The starting design was a 64-residue minibinder, modelled against a helix-turn-helix transcriptional regulator from an unclassified Streptomyces.

Target sequence: MSTTVRSSGGARGGTRVSSDERRRQVLRHALTEFAHRGLKGATTQAIAARSGVSQPYLFRLFDSKTALFLAALKYGFDLAEAETPHPATGQDGVSARCSQFTENGEGELAMLLLQGCAAACDDEQVAELLRHRLRRLANRHDRPDKDLLTQLLHTASSFALREAPERRREDLAP

Starting binder sequence: SNFAENAVSPEELKKWSKEDLAYFRKWLLDLIEEAKENGEEPSPELYKQLRQVEEFLEAKDNAD

Predicted starting complex, target first:
Amino acid sequence: MSTTVRSSGGARGGTRVSSDERRRQVLRHALTEFAHRGLKGATTQAIAARSGVSQPYLFRLFDSKTALFLAALKYGFDLAEAETPHPATGQDGVSARCSQFTENGEGELAMLLLQGCAAACDDEQVAELLRHRLRRLANRHDRPDKDLLTQLLHTASSFALREAPERRREDLAP
Amino acid sequence: SNFAENAVSPEELKKWSKEDLAYFRKWLLDLIEEAKENGEEPSPELYKQLRQVEEFLEAKDNAD
């Protein structure tokens, strides 16, 4: 099945979904898949199905699985940078941003960061992206980048190692 | 980390255009190269998938 989506030239101002919006849809679902399954365990089948696109569309839009992963990482950092700092709650903006993706996506941005760090161990492109984007994020919040990284990794590890509440196993309520 | 979960069935591959098959071939080659760069043996399923894609590409070339 050939893809019907063309790069650029879509009716951006019309009522149709632009190619940019469809790309963001894909990246949103790629973020979730990679956060939970990692670079190696993620499947393009799951990403395509959740995004409402075909697998060939993904292969055309991204040069490789690693390229899709890098794009998902960039997208996650863009979300973190775009979040409004929490008003005077005593919580810095980075913590608030990580917490704001909770509920069915709780900790997903932090989990994606953990997956990125794992991939960076043997992929210099990932390592370079992480170093650059973490420093940029830290500078925006006037924080040492090591403190920010430590906080984010602690959040991700705490979420990943958290005892599941049995997926809300039902104990009878009176 | 098993490629089998990413495998596309021959029935589905048959529906894909020559261009879509070429993009998928590029993806498969990149996965093979990445595994080798990491000192890993690429999975047999990955090589099988690549062979299937190349067979469909050849079939489309012969039909032209």

Every effect reported here rests on a calculation from a predicted structure, so neither structures nor outcomes were measured.

The binder's third helix lay along the target from Pro56 to Thr66, presenting Asp20, Tyr23, Phe24, Trp27, Asp30 and Glu34. Its aromatic side chains joined binder Trp16 around target Phe59. Near the binder's N-terminus, Asn6 and Ala7 made hydrogen bonds to target Thr44 and Gln45, respectively. Salt bridges linked binder Glu5 to target Arg37, and binder Glu40 to target Lys40. Each edit was made to the running best, initially this design.

## Trial 1: p.Asp20Asn

Binder Asp20, in the third helix, rested against target Pro56. Changing it to asparagine left the ranking essentially unchanged, and the edit was not kept. Asn20 retained the proline contact, suggesting that a neutral side chain of similar shape could stand in for the acid.

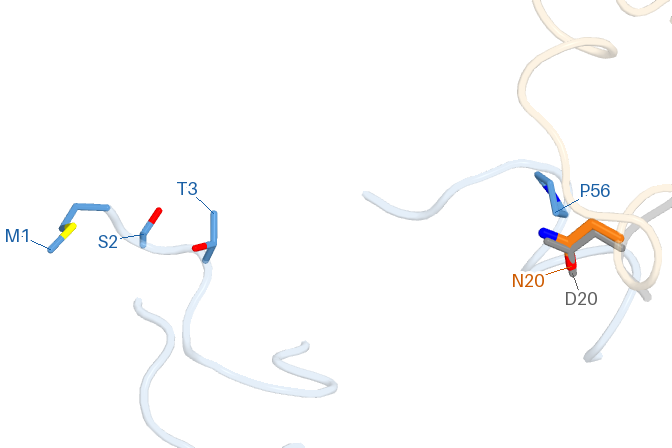
The p.Asp20Asn site, with the old side chain gray, the new one orange, and target Met1, Ser2, Thr3 and Pro56 blue. The close-ups each come from a single predicted structure, whose polar contacts are dashed; only those that persist from model to model count as bonds in the text.

## Trial 2: p.Ser1Asn

The binder's first residue, a serine lying against target Lys40, became asparagine. The calculation had no real preference, so serine stayed. Asn1 only grazed the lysine, which implied that this terminal contact contributed little.

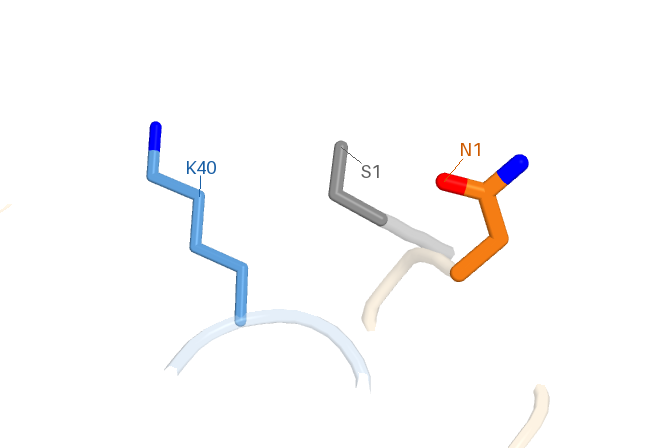
The p.Ser1Asn edit beside target Lys40.

## Trial 3: p.Glu5Asn

In the binder's first helix, asparagine replaced Glu5, the salt-bridge partner of target Arg37. The variant ranked about level with the running best and was set aside. Asn5 merely brushed target Thr43, and binder Asn6 lost its hydrogen bond to the target Thr44 backbone. Neither that bond nor the salt bridge appeared essential in this design.

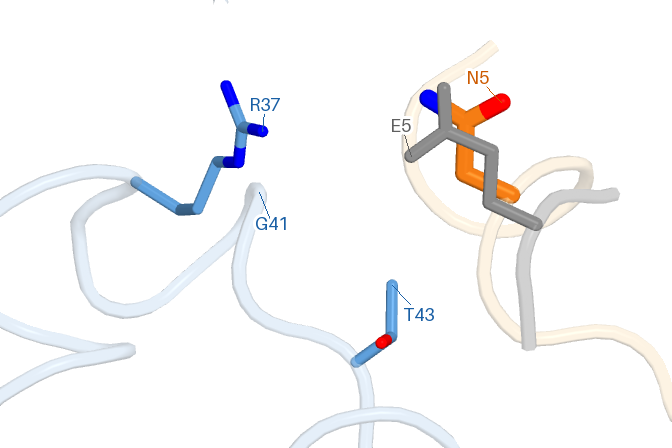
The p.Glu5Asn edit with target Arg37, Gly41 and Thr43.

## Trial 4: p.Trp27Tyr

Binder Trp27 reached from the third helix to target Thr44, Phe59 and the stretch from Phe62 to Lys65, hydrogen bonding to the Phe62 backbone. Tyrosine in its place was strongly disfavored by the calculation. The variant could not be placed reliably on the target. A single ring probably could not fill the space occupied by the broad indole or reproduce its hydrogen-bond geometry.

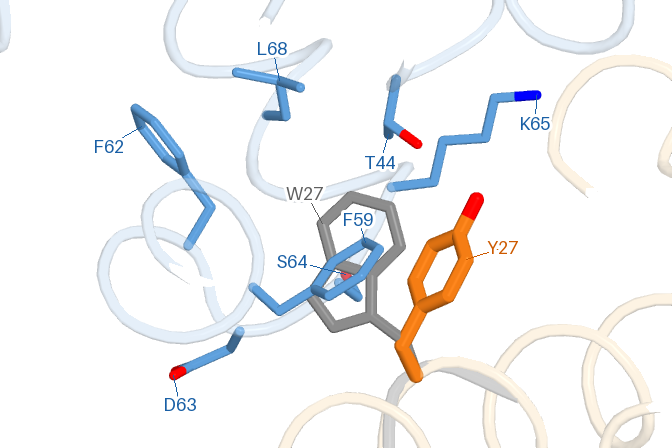
The p.Trp27Tyr variant laid onto the earlier pose, with target Thr44, Phe59, Phe62, Asp63, Ser64, Lys65 and Leu68.

## Trial 5: p.Asp20Gly

Glycine at binder position 20 removed the side chain that touched target Pro56. This design ranked far lower, and its position on the target was uncertain. Likely costs were the missing side-chain contact and a more flexible backbone early in the third helix.

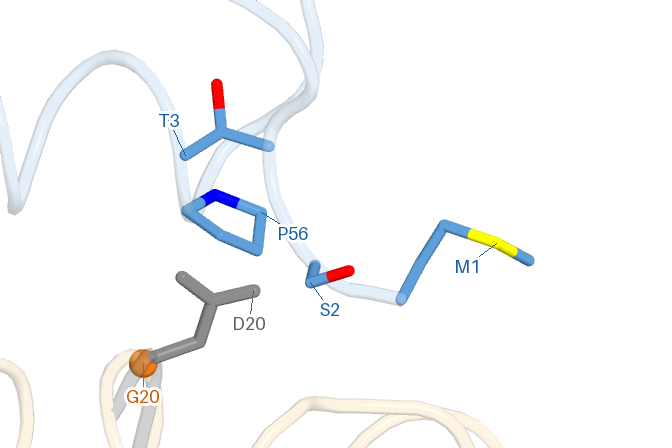
The p.Asp20Gly variant overlaid on the earlier pose, near target Met1, Ser2, Thr3 and Pro56.

## Trial 6: p.Asp20Pro

Proline was next substituted for binder Asp20, opposite target Pro56. The edit was expected to reduce affinity greatly. No dependable binding arrangement emerged. Proline lacks a backbone amide hydrogen and restricts backbone angles, so it may have distorted this part of the helix.

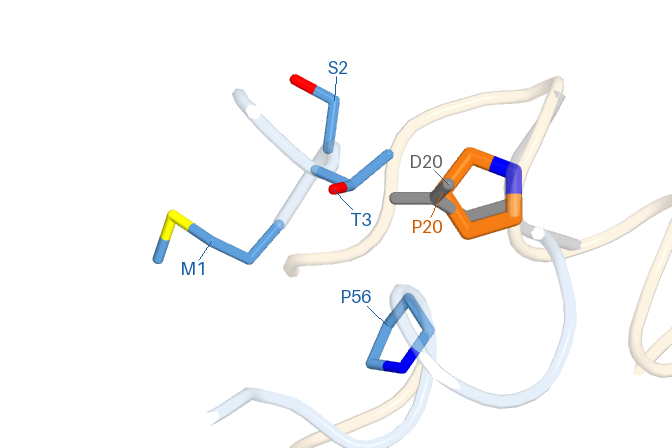
The p.Asp20Pro variant superimposed on the earlier pose, with target Met1, Ser2, Thr3 and Pro56.

## Trial 7: p.Asn38Ala

Binder Asn38, at the far end of the third helix, made only glancing contact with target Asp122. Alanine there ranked much the same and was not adopted. Ala38 settled against the aspartate, while binder Asn6 lost its hydrogen bond to the target Thr44 backbone. These changes may have been minor, or may have offset each other.

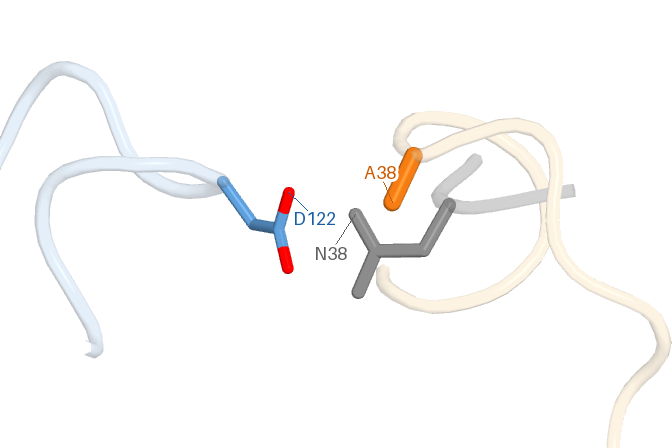
The p.Asn38Ala edit next to target Asp122.

## Trial 8: p.Tyr23Glu

Glutamate replaced binder Tyr23, whose ring lay against target Phe59 and Arg60. The calculation disfavored the change and gave no trustworthy placement. Although an acid could in principle pair with the arginine, that possibility apparently did not make up for losing the aromatic surface.

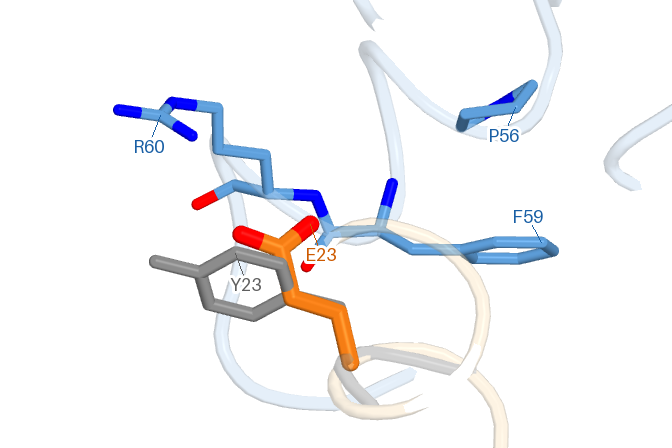
The p.Tyr23Glu variant laid onto the earlier pose, with target Pro56, Phe59 and Arg60.

## Trial 9: p.Phe24Pro

Binder Phe24, which contacted target Phe59 from within the third helix, became proline. The variant ranked lower. Its contacts could not be assigned with confidence, but the edit removed an aromatic partner and probably disrupted the helix as well. The trial could not separate these effects.

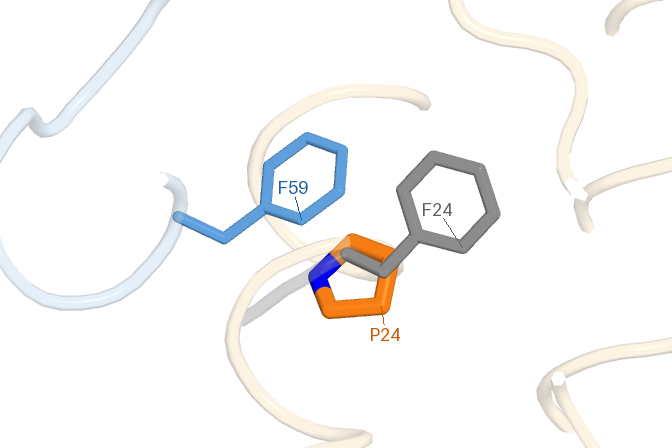
The p.Phe24Pro edit beside target Phe59.

## Trial 10: p.Trp27Arg

Arginine took the place of binder Trp27, amid target Thr44, Phe59 and Phe62 through Lys65. Reduced affinity was predicted, and the binding geometry was left unresolved. Arginine is long and can donate hydrogen bonds, but its flexible, charged side chain was presumably a poor substitute for a rigid, largely nonpolar ring system.

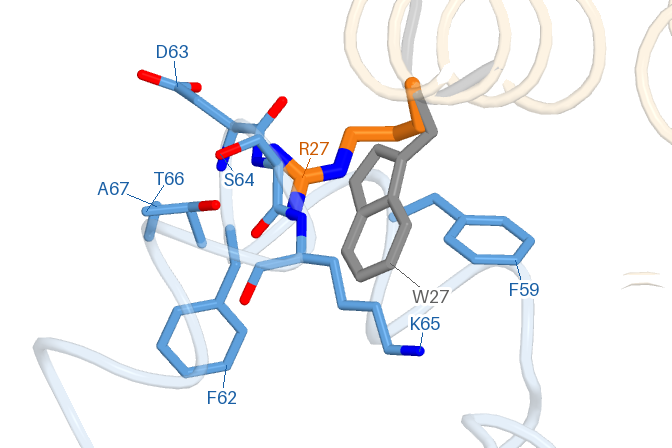
The p.Trp27Arg variant overlaid on the earlier pose, with target Phe59 and Phe62 through Ala67.

## Trial 11: p.Asp20Phe

This edit exchanged the binder's small Asp20, next to target Pro56, for phenylalanine. It was heavily disfavored by the calculation, with no reliable fit to the target. The ring may have been too bulky or too nonpolar. Taken with the asparagine, glycine and proline variants, it pointed to a preference for a compact polar side chain.

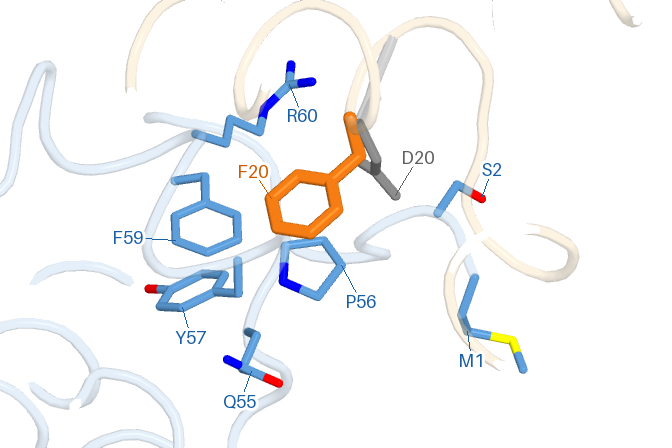
The p.Asp20Phe variant superimposed on the earlier pose, with target residues including Gln55, Pro56, Tyr57, Phe59 and Arg60.

## Trial 12: p.Tyr23Arg

Binder Tyr23, spanning target Phe59 and Arg60, was changed to arginine. The result ranked far lower than the running best. No clear binding mode was obtained. Beyond the loss of the ring, bringing a positive charge toward target Arg60 could have introduced repulsion.

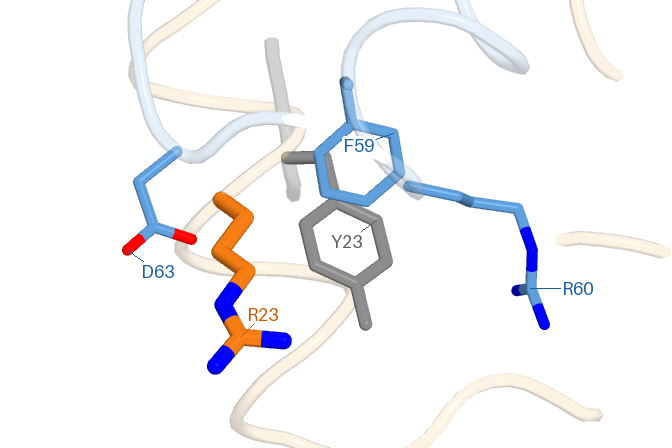
The p.Tyr23Arg edit with target Phe59, Arg60 and Asp63.

## Trial 13: p.Ser17His

Histidine replaced binder Ser17, a loop residue with no consistent target contact. This design ranked lower, and its placement was doubtful. The contacts did not explain the result. Serine often caps the start of a helix, so an effect on the binder's own structure was one possibility.

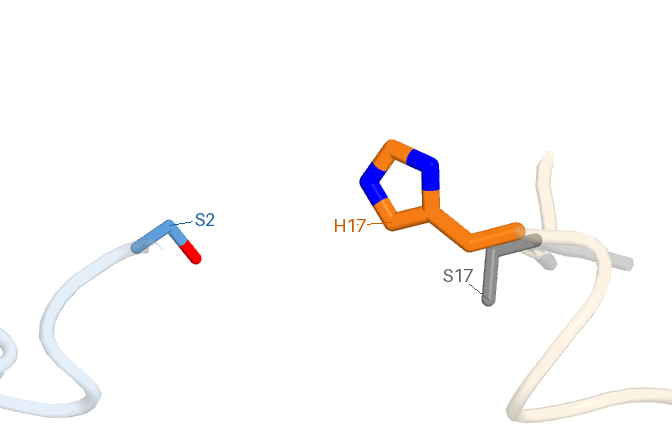
The p.Ser17His edit with target Ser2.

## Trial 14: p.Tyr23Lys

Lysine was tried in place of binder Tyr23, against target Phe59 and Arg60. A large reduction in affinity was expected, and the complex could not be modelled confidently. All the charged replacements here had fared poorly, the positive ones most of all. That pattern fitted a need for ring packing, with an added penalty for like charge near target Arg60.

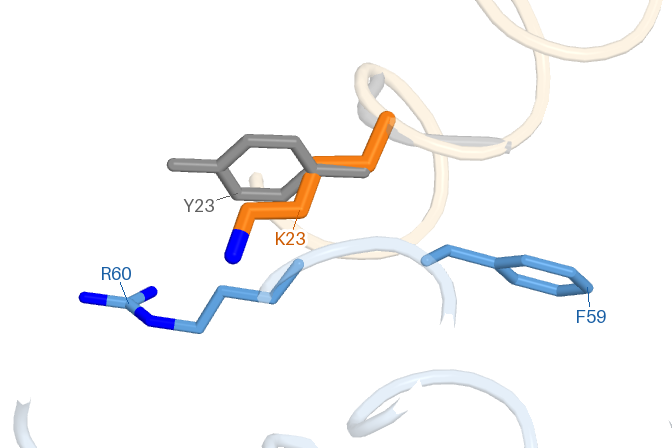
The p.Tyr23Lys variant laid onto the earlier pose, beside target Phe59 and Arg60.

## Trial 15: p.Val8Ile

Binder Val8, a loop residue that just reached target Gln55, became isoleucine. The variant ranked higher and replaced the starting design as the running best. Ile8 packed against both Gln55 and Phe59 of the target. Its extra carbon probably closed a gap, extending the nonpolar cluster around that phenylalanine while preserving valine's branched shape.

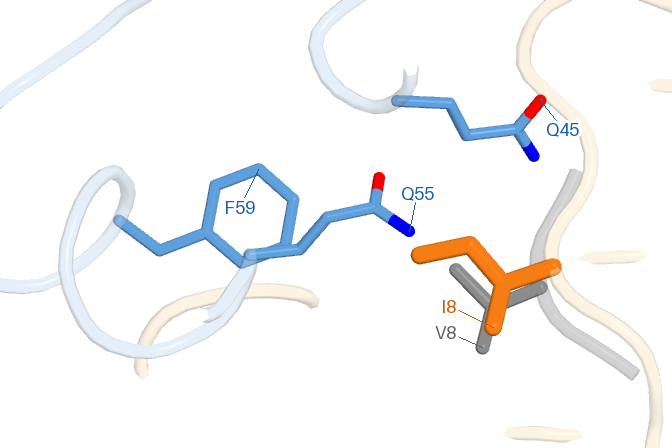
The p.Val8Ile edit with target Gln45, Gln55 and Phe59.

## Trial 16: p.Asn6Asp

In the running best, binder Asn6 leaned on target Thr43 from the first helix. Converting it to aspartate was expected to enhance affinity, and the edit was carried forward with Ile8. Asp6 contacted target Thr43 and Thr44, forming hydrogen bonds to the backbone of Thr44 and Gln45 and to the Thr44 side chain. Those residues begin a target helix, where exposed amide groups and a partial positive charge likely suited a carboxylate better than a neutral amide.

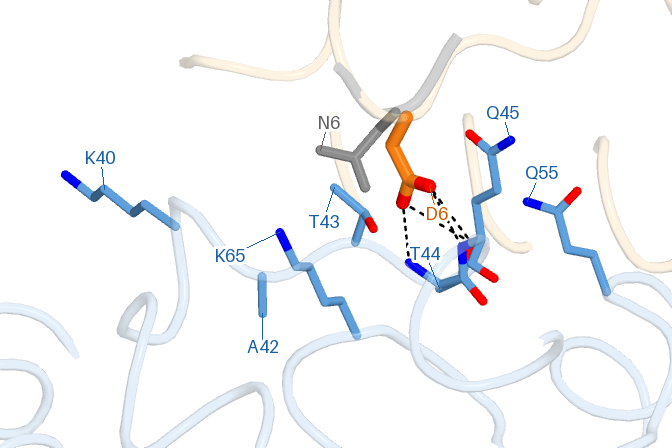
The p.Asn6Asp edit among target residues including Ala42, Thr43, Thr44 and Gln45.

## Trial 17: p.Phe24Tyr

Tyrosine added a hydroxyl to binder Phe24, a neighbor of target Phe59. The calculation favored this edit, which joined Ile8 and Asp6 in the running best. Tyr24 kept the same partner, while binder Trp27 lost contact with target Asp63. No new hydrogen bond to the target appeared, so the contacts left the gain unexplained.

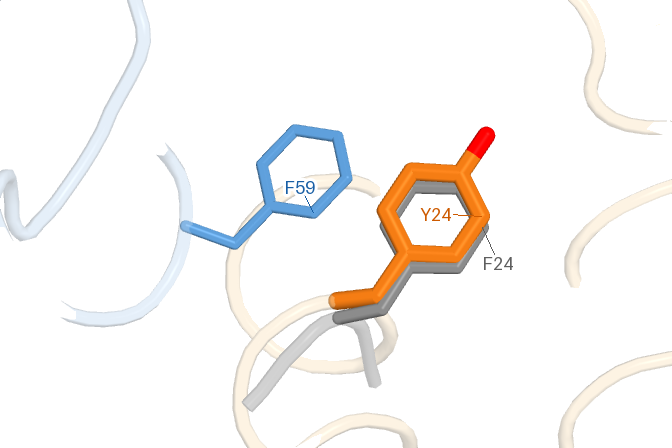
The p.Phe24Tyr edit beside target Phe59.

## Trial 18: p.Asp6Leu

Leucine replaced binder Asp6, which touched target Thr43 and hydrogen bonded to Thr44 and Gln45. The design ranked much lower, so aspartate was retained. Leu6 kept only the Thr43 contact. Elsewhere, binder Ile8 lost target Gln55, and binder Trp27 regained target Asp63. Leucine's side chain cannot accept hydrogen bonds, which supported the idea that aspartate's value lay in capping the target helix.

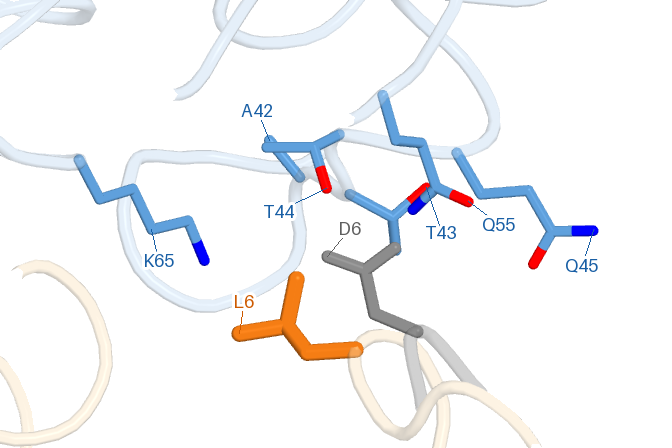
The p.Asp6Leu edit with target Ala42, Thr43, Thr44, Gln45, Gln55 and Lys65.

## Trial 19: p.Asn38Arg

Binder Asn38, by now resting against target Asp122, was changed to arginine. The ranking hardly moved, and the running best stood. Arg38 lay near the like-charged target Lys40 and formed no salt bridge with Asp122. As with alanine, the result suggested a tolerant position at the edge of the interface.

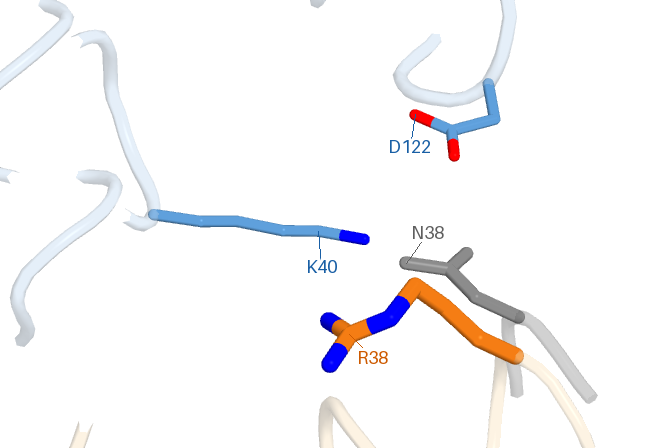
The p.Asn38Arg edit with target Lys40 and Asp122.

## The resulting design and the target's preferences

The best design overall was p.Asn6Asp + p.Val8Ile + p.Phe24Tyr, which ranked far higher than the start and had a confidently predicted interface.

Final binder sequence: SNFAEDAISPEELKKWSKEDLAYYRKWLLDLIEEAKENGEEPSPELYKQLRQVEEFLEAKDNAD

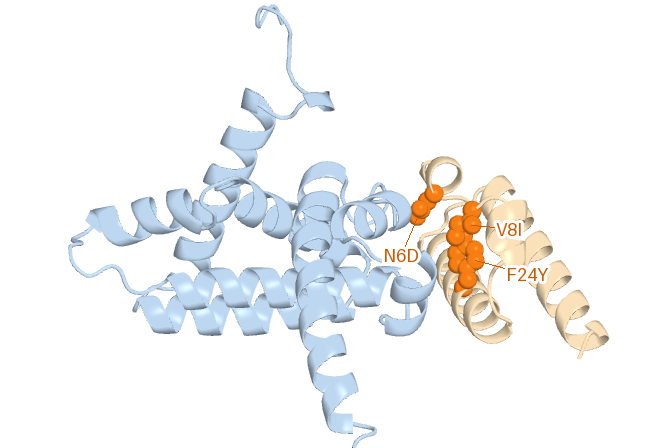
The whole final complex, with the target pale blue, the binder pale orange, and the changed side chains Asp6, Ile8 and Tyr24 as orange spheres.

The predictions favored a binder that surrounded target Phe59 with aromatic and nonpolar side chains: isoleucine at 8, tyrosines at 23 and 24, and tryptophan at 27, alongside the untested Trp16. They also favored aspartate at binder position 6, accepting hydrogen bonds from target Thr44 and Gln45. Binder position 20 called for a compact polar residue against target Pro56. Asp20 also formed a salt bridge with target Arg60 in the final model, although asparagine had served about equally in the starting design.

Binder positions 1, 5 and 38 tolerated the edits tried. The calculations argued against charged residues at 23, especially positive ones, and against tyrosine or arginine at 27, leucine at 6, histidine at 17, glycine or a bulky ring at 20, and proline at either 20 or 24 in the helix that carried most of the interface.